# Tuning a nanobody against an ArsR-type helix-turn-helix protein

The target is an HTH arsR-type domain-containing protein from an unclassified member of candidate division NC10.

Target sequence: MKDMIRLLDALTNPTRMRLVRLLLREELCVCELVDALRTPQYKVSRHLSRLRNIGLVEARRNGRWMYYGIGRRVGLEGFHQDLLKVIDVHLNGSPEVRKDEIRLSRRLTMRRAGHCVVGKTCC

Starting nanobody, numbered sequentially along the chain: EVQLVESGGGTVQPGGSLRLSCEVSGTIFNYLLSGWDRQAPGKQRELVATISFLGYEKYADSVKGRFAISRDKDKNTVYLEMNNLKPEDTAVYYCDVSTSLFRGAEEYRSWGQGTQVTVSS

Structure prediction before any mutation:
């Protein structure tokens, strides 16, 4: 029960929900998340830290970049998988999320050899 | 310990079709990413297709529109439907599952012994 409450509490923030939604499809660096969400880097980093502390998000270094993605603990708990599935389905119609995804798609075309690059707002 | 058993390989003429199956011991529910890689003689292993626990599919450019990945949670099985096969698709095909959505996190991948696919006239 405590883990379910901690997960729900972490998701009662619009920015953290948008972050999680983007990470359901791709491992992303902070600069990509900043550009997609139009949210200052210090806020994105703080929200990612909250999500990492509860195990919903993990980080992995690859070269010079730190990439974020859905944490492996999600595979251990059926509630986490079910909730993320419900969130994924019900956010598909959201205009705000669609704008996030369009900006992300454009940002990802900038990658070199599959790696993150410095963006316009994250420099 | 997880075991993966691939089946469905064989020899087929160009333009033919094959369906690969990968039966996973235990429940595939615990894995966040499932996929197929292939390795042709003298070449490095390459990604063919992946499917996430949410059903998001990714394909190598060389197989888009011809191959389809799927999974069946109730049967603990991952499938690869291969259509319009070409000689360049000849390779050993390996099924894999991972507890990580990070594609580069090889330490969390488990994979089978492989099944041969040969496309020749």
């Amino acid at each position: 029960m405590k883990d379910m409450i901690r997960l729900l509490d972490a998701l009662t923030n619009p920015t953290r929900m948008r972050l999680v939604r983007l990470l359901l499809r791709e491992e992303l660096c902070v600069c990509e998340l900043v550009d997609a969400l139009r949210t200052p880097q210090y806020k994105v980093s703080r929200h990612l830290s909250r999500l990492r502390n509860i195990g919903l998000v993990e980080a992995r270094r690859n070269g010079r970049w730190m990439y974020y993605g859905i944490g492996r603990r999600v595979g251990l708990e059926g509630f986490h998988q079910d909730l993320l599935k419900v969130i994924d389905v019900h956010l598909n119609g959201s205009p705000e999320v669609r704008k996030d995804e369009i900006r992300l798609s454009r940002r990802l075309t900038m990658r070199r050899a599959g790696h993150c690059v410095v963006g316009k707002t994250c420099c | 310990e997880v075991q993966l058993v691939e089946s469905g390989g064989g020899t087929v003429q160009p333009g033919g079709s094959l369906r690969l199956s990968c039966e996973v011991s235990g429940t595939i529910f615990n894995y966040l990413l499932s996929g197929w890689d292939r390795q042709a003689p003298g070449k490095q292993r390459e990604l063919v297709a992946t499917i996430s626990f949410l059903g998001y599919e990714k394909y190598a450019d060389s197989v888009k529109g011809r191959f389809a990945i799927s999974r069946d949670k109730d049967k603990n099985t991952v499938y690869l439907e291969m259509n319009n096969l070409k000689p360049e698709d000849t390779a050993v095909y390996y099924c894999d599952v991972s507890t990580s959505l990070f594609r580069g996190a090889e330490e969390y991948r488990s994979w089978g012994q492989g099944t041969q696919v040969t496309v020749s006239s």

Every structure here is a computed model of the two proteins together, so every binding outcome is a prediction, not a measurement.

1. What happens when the nanobody takes L32Y and L54N? It is predicted to bind much more weakly. In the parent sequence, Leu32 in CDR1 rests on the target's Val74 and Gly75, while Leu54 in CDR2 lies against the target's Leu24, Lys85 and Asp88. Both greasy side chains become more polar, and the variant has no reliable placement, so the harm cannot be traced to either one.

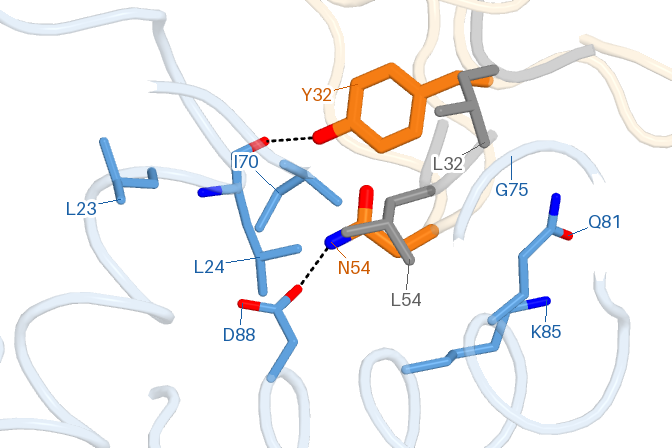
L32Y and L54N near target Leu24, Gly75, Lys85 and Asp88, with old side chains gray, new ones orange and target residues blue. Only one of the repeated predictions is pictured each time, with dashes for its possible hydrogen bonds; the text goes by what most predictions agree on, which may be fewer bonds.

2. How about L32H with Y108E? This pair is expected to hurt badly, and the modeled arrangement is again uncertain. Tyr108 in CDR3 had leaned on the target's Arg72 and hydrogen-bonded to it. Glutamate offers an opposite charge but no ring to lie against arginine, while histidine may be a poor substitute for the nonpolar Leu32.

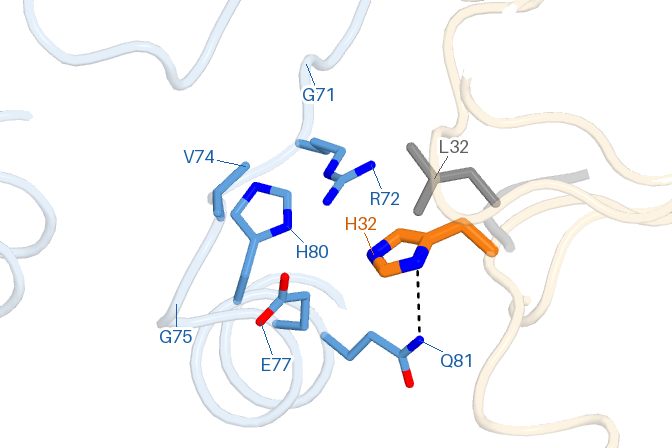
L32H beside target Val74, Gly75, His80 and Gln81.

3. Can CDR3 take F102D and R103H? The predicted binding is far worse, with no trustworthy complex to inspect. Binder Arg103 only grazed the target, but Phe102 was nestled among its Glu27, Glu58, Ala59, Arg60, Tyr67, Tyr68 and Gly69. Replacing that ring with a small acid near two glutamates is the likelier problem.

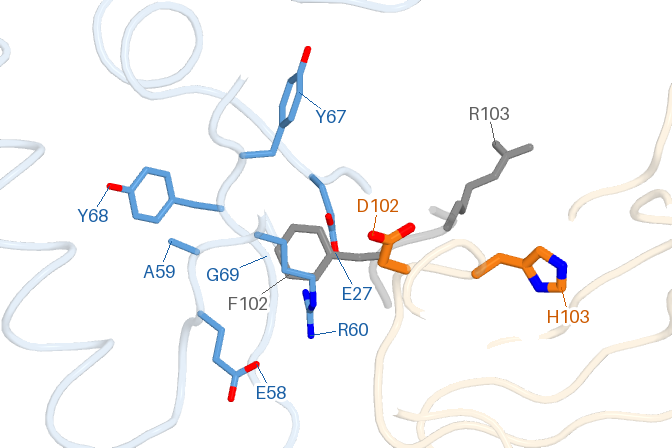
F102D and R103H with target Glu27, Glu58, Arg60 and Tyr67.

4. What do L32W and G104Y do together? They are predicted to be about harmless, without helping, and the parent sequence stays. Trp32 leaves the target's Val74 and Gly75 for its Glu77, His80, Gln81 and Leu84. Tyr104, replacing a glycine in CDR3, reaches target Glu27 and Tyr67 and hydrogen-bonds to Asn62. However, binder Ser100 and Ala105 lose their contacts with target Arg72 and Arg60, so gains and losses may cancel.

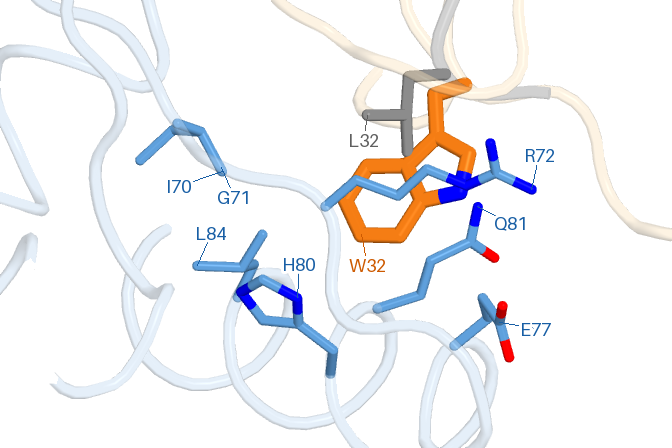
L32W among target Glu77, His80, Gln81 and Leu84.

5. Where do F29N and L54V lead? The nanobody is predicted to bind much more tightly, and this becomes the parent sequence. In CDR1, Asn29 gives up the ring's contacts but keeps the backbone hydrogen bond to target Gln81. Val54 still meets target Lys85 and Asp88 but releases Leu24, which binder Phe53 and Leu101 now touch. The shorter side chain may let these hydrophobic residues settle closer, although binder Tyr56 loses its hydrogen bonds to target Arg25 and Asp88. Neither mutation is tested alone.

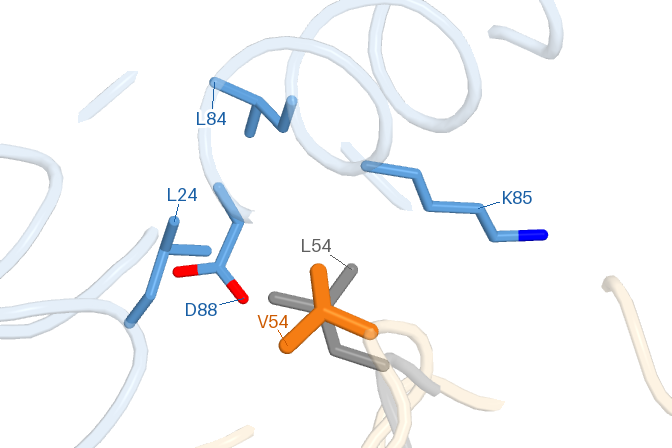
L54V next to target Leu24, Leu84, Lys85 and Asp88.

6. And V54S with Y56F, both in CDR2? They are predicted to weaken binding sharply. Ser54 keeps contact with target Lys85 but loses Asp88, while Phe56 lies on target Arg25 as the tyrosine did. Binder Thr99 also loses its hydrogen bond to target Arg72, though new bonds form elsewhere. Serine may offer too little nonpolar surface, but the missing tyrosine hydroxyl could matter too.

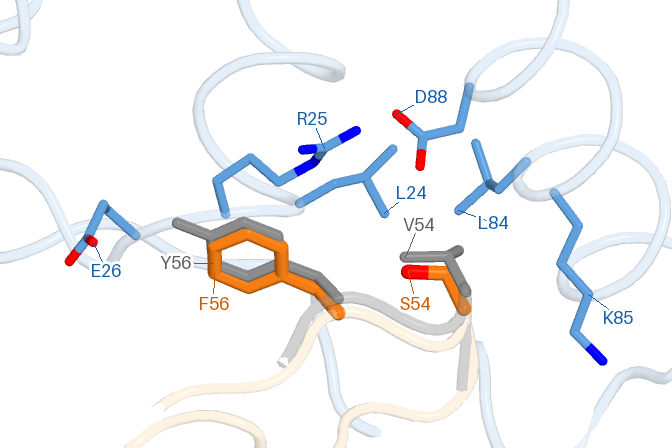
V54S and Y56F with target Arg25, Lys85 and Asp88.

7. How does the trio Y56L, S100F and E107T fare? It is expected to hurt a great deal. Leu56 still touches target Arg25, and Phe100 extends from target Arg72 to Glu58 and Arg60. But Thr107 cannot make the glutamate's salt bridge to Arg60, and binder Phe102 slips off target Glu58 and Tyr67. The added CDR3 ring may be crowding its neighbor.

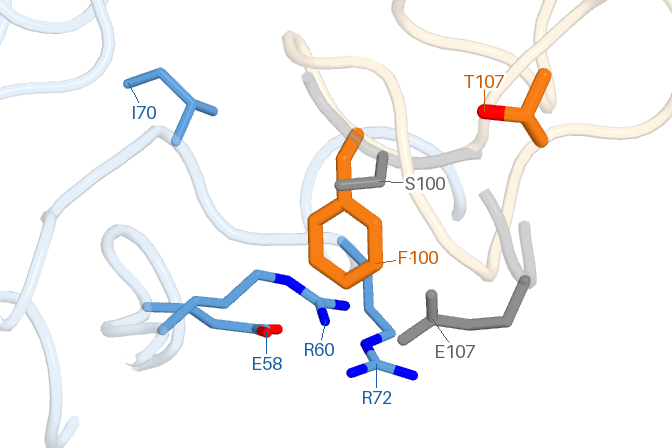
S100F and E107T near target Glu58, Arg60 and Arg72.

8. What comes of pairing L32Y with S100T? This variant is predicted to bind worse. Tyr32 leaves the target's Val74 and Gly75 and hydrogen-bonds to its His80 and the Arg73 backbone. Thr100 loses the serine's contact with target Arg72, while binder Phe53 and Leu101 come away from target Val74 and Leu24. The new polar bonds apparently do not repay the lost hydrophobic contact.

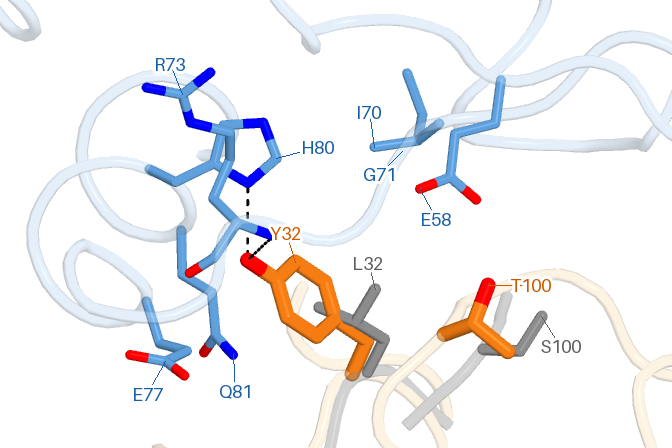
L32Y and S100T with target Glu58, Ile70, Arg73 and His80.

9. What is the effect of V54W and Y108D? They are predicted to be very harmful, and no dependable binding arrangement emerges. Tryptophan may be too bulky where valine fitted against target Lys85 and Asp88. Aspartate, like glutamate in round 2, removes the ring that lay on target Arg72.

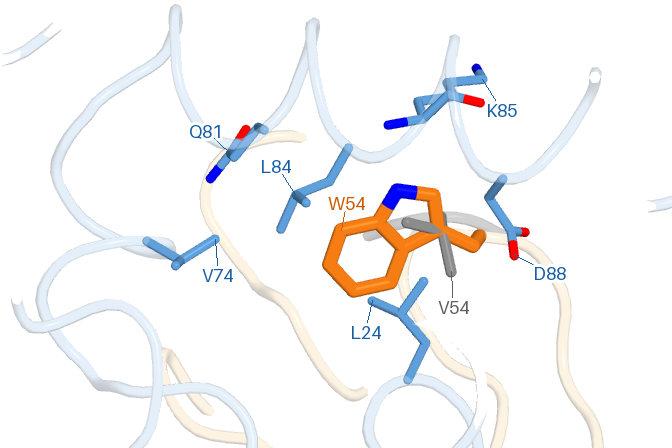
V54W beside target Leu24, Leu84, Lys85 and Asp88.

10. Suppose CDR2 takes Y56L and K58M? Binding is predicted to weaken greatly. Leu56 stays against target Arg25, but Met58 has no charge and loses the lysine's salt bridge to target Glu26. That is a plausible cause, though leucine may also cover the arginine less well than a flat ring.

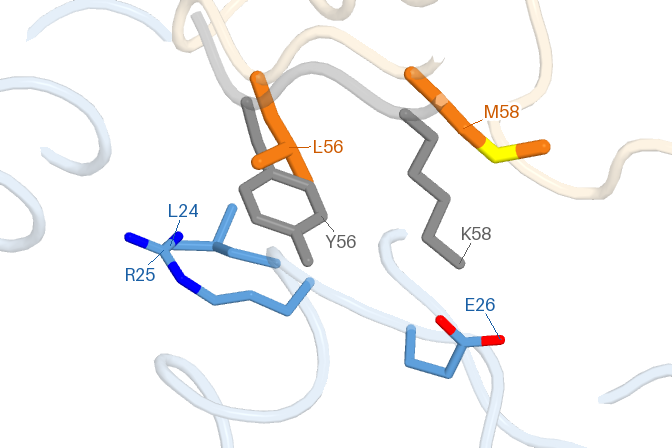
Y56L and K58M facing target Leu24, Arg25 and Glu26.

11. What about F53K plus Y108L? The nanobody is predicted to bind far more weakly, and its position becomes uncertain. Phe53 in CDR2 had sat among the target's Leu24, Val74, Gln81, Leu84 and Lys85. A lysine there would bring positive charge into a largely greasy patch next to another lysine, while Leu108 takes away the aromatic partner of target Arg72.

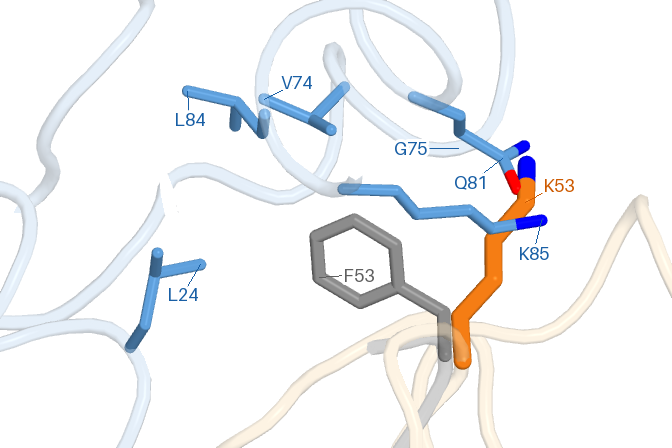
F53K, laid onto the parent sequence's pose, with target Leu24, Val74, Leu84 and Lys85.

12. Do R103D and Y108T change things? They are expected to hurt substantially. Asp103 keeps the backbone hydrogen bond to target Glu27, and Thr108 still touches target Arg72. Elsewhere, binder Thr99, Leu101 and Phe102 lose contacts with target Arg72, Leu24 and Tyr67, respectively. An acid beside Glu27 may unsettle the loop, as may the smaller side chain at 108.

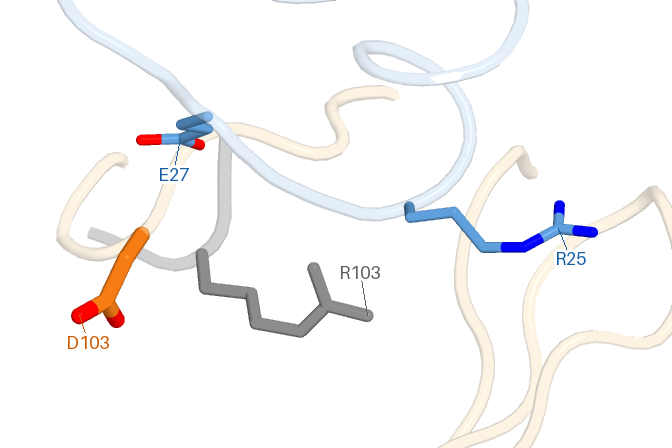
R103D near target Arg25 and Glu27.

13. How does CDR3 respond to T99D and F102N? Predicted binding becomes much worse. Asp99 touches target Arg72 but without the threonine's hydrogen bond. Asn102 hydrogen-bonds to target Glu27 and abandons everything else the phenylalanine touched. As in round 3, a small polar residue seems unable to replace that ring.

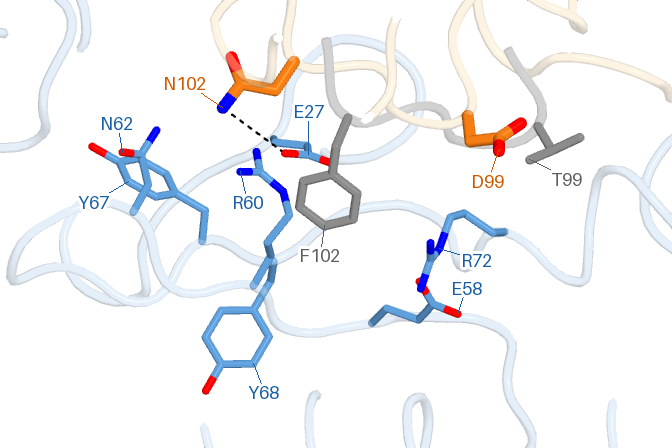
F102N and T99D with target Glu27, Arg60, Tyr67 and Arg72.

14. What if the same loop takes T99L and L101F? The pair is predicted to strengthen binding, and both enter the parent sequence. Leu99 only brushes target Arg72, so the threonine's hydrogen bond looks dispensable. Phe101 covers target Leu24 and Ile70 as leucine did, but with a broader hydrophobic face, which may explain the gain. Binder Phe53 also reaches Ile70, and binder Lys58 gains a hydrogen bond to the target's Arg25 backbone.

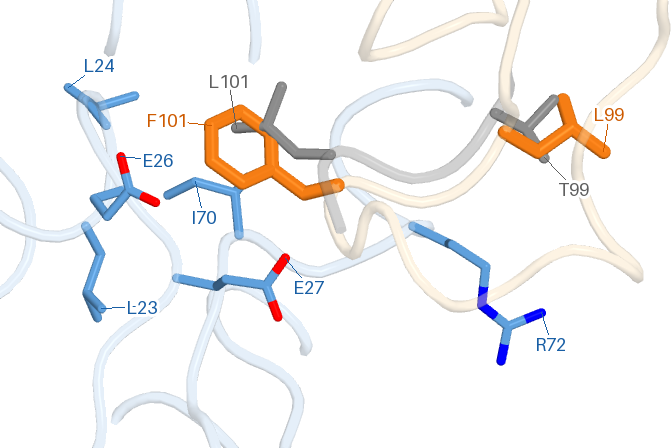
L101F and T99L with target Leu24, Ile70 and Arg72.

15. What follows from N29F, F101W and G104S? This design is predicted to bind more tightly and becomes the parent sequence. Trp101 keeps target Leu24 and Ile70, adds Leu23, Glu27 and Gly69, and hydrogen-bonds to the Leu23 backbone, which a phenylalanine ring cannot do. Ser104 bonds to target Arg60 through both backbone and side chain. The restored Phe29 makes no lasting contact, and binder Asn30 takes over the backbone bond to target Gln81. The two CDR3 mutations look the likelier contributors.

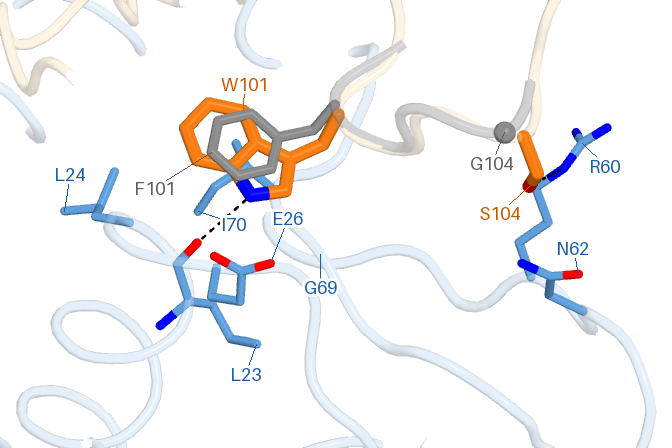
F101W and G104S with target Leu23, Leu24, Arg60 and Ile70.

16. How do Y56L and F102Y compare? They are predicted to bind much worse. Leu56 again touches target Arg25, but the nanobody shifts, and Tyr102 retains only target Glu27 from the phenylalanine's broad site. There may be no room for the hydroxyl, although Y56L also appeared in two earlier variants that fared poorly.

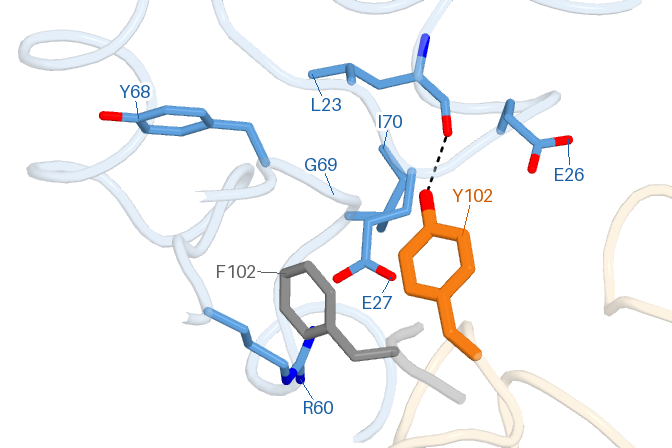
F102Y near target Glu27, Arg60, Tyr68 and Gly69.

17. What do F53R, L99M and F102W bring? Together they are predicted to be severely harmful, leaving no credible model of the complex. Arg53 puts a charge where a ring met target Leu24, Val74 and Leu84, and Trp102 may overfill the phenylalanine's site. Position 99 had hardly any contact to lose.

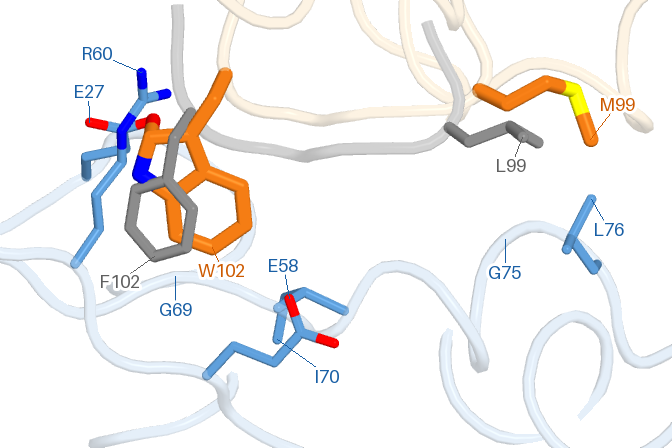
F102W and L99M with target Glu27, Arg60, Ile70 and Leu76.

18. And W101Y with Y108N? These are expected to hurt, so neither is kept. Tyr101 hydrogen-bonds to the target's Leu24 backbone and still touches Ile70, but loses Leu23, Glu27 and Gly69. Asn108 keeps a hydrogen bond to target Arg72 without lying against it. At both positions, the larger side chain's coverage seems to matter beyond the hydrogen bond.

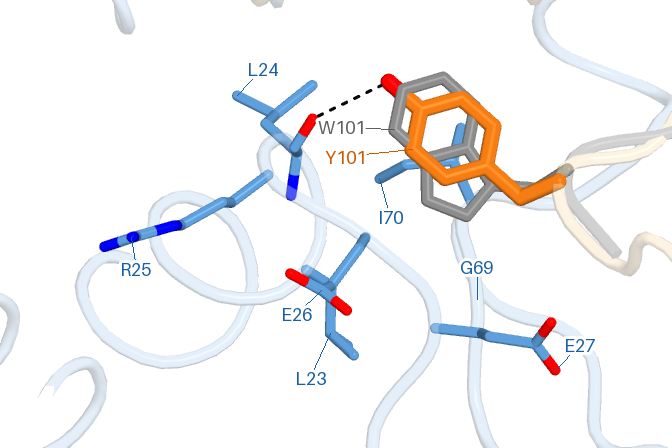
W101Y with target Leu23, Leu24, Glu26 and Ile70.

The best design is the one from round 15, which is predicted to bind far better than the starting nanobody, with a confidently modeled interface. It carries L54V, T99L, L101W and G104S, with position 29 back at phenylalanine.

Final sequence: EVQLVESGGGTVQPGGSLRLSCEVSGTIFNYLLSGWDRQAPGKQRELVATISFVGYEKYADSVKGRFAISRDKDKNTVYLEMNNLKPEDTAVYYCDVSLSWFRSAEEYRSWGQGTQVTVSS

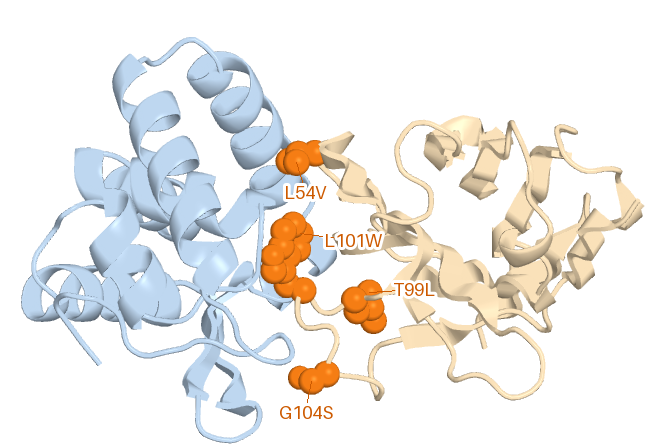
The whole final complex, with the target pale blue, the binder pale orange and side chains that differ from the start as orange spheres.

So what does this target want? Mutations always came in groups, so single-position preferences are inferences. The predictions favor an aromatic core: binder Trp101 over target Leu23, Leu24 and Ile70, Phe102 against the strands bearing Arg60 and Tyr67, and Phe53 on the helical patch around Val74 and Leu84. They also favor a compact hydrophobic residue such as valine at binder position 54, with Leu32 retained, though tryptophan appears tolerable there.

Around that core, the favored binder lays Tyr56 and Tyr108 against target Arg25 and Arg72, pairs Lys58 with target Glu26, and meets target Arg60 with Glu107 and Ser104. The models argue against a positive charge at 53, a polar or very bulky residue at 54, an acid at 103, swapping out Phe102 even for another aromatic, and giving up either tyrosine or either salt bridge.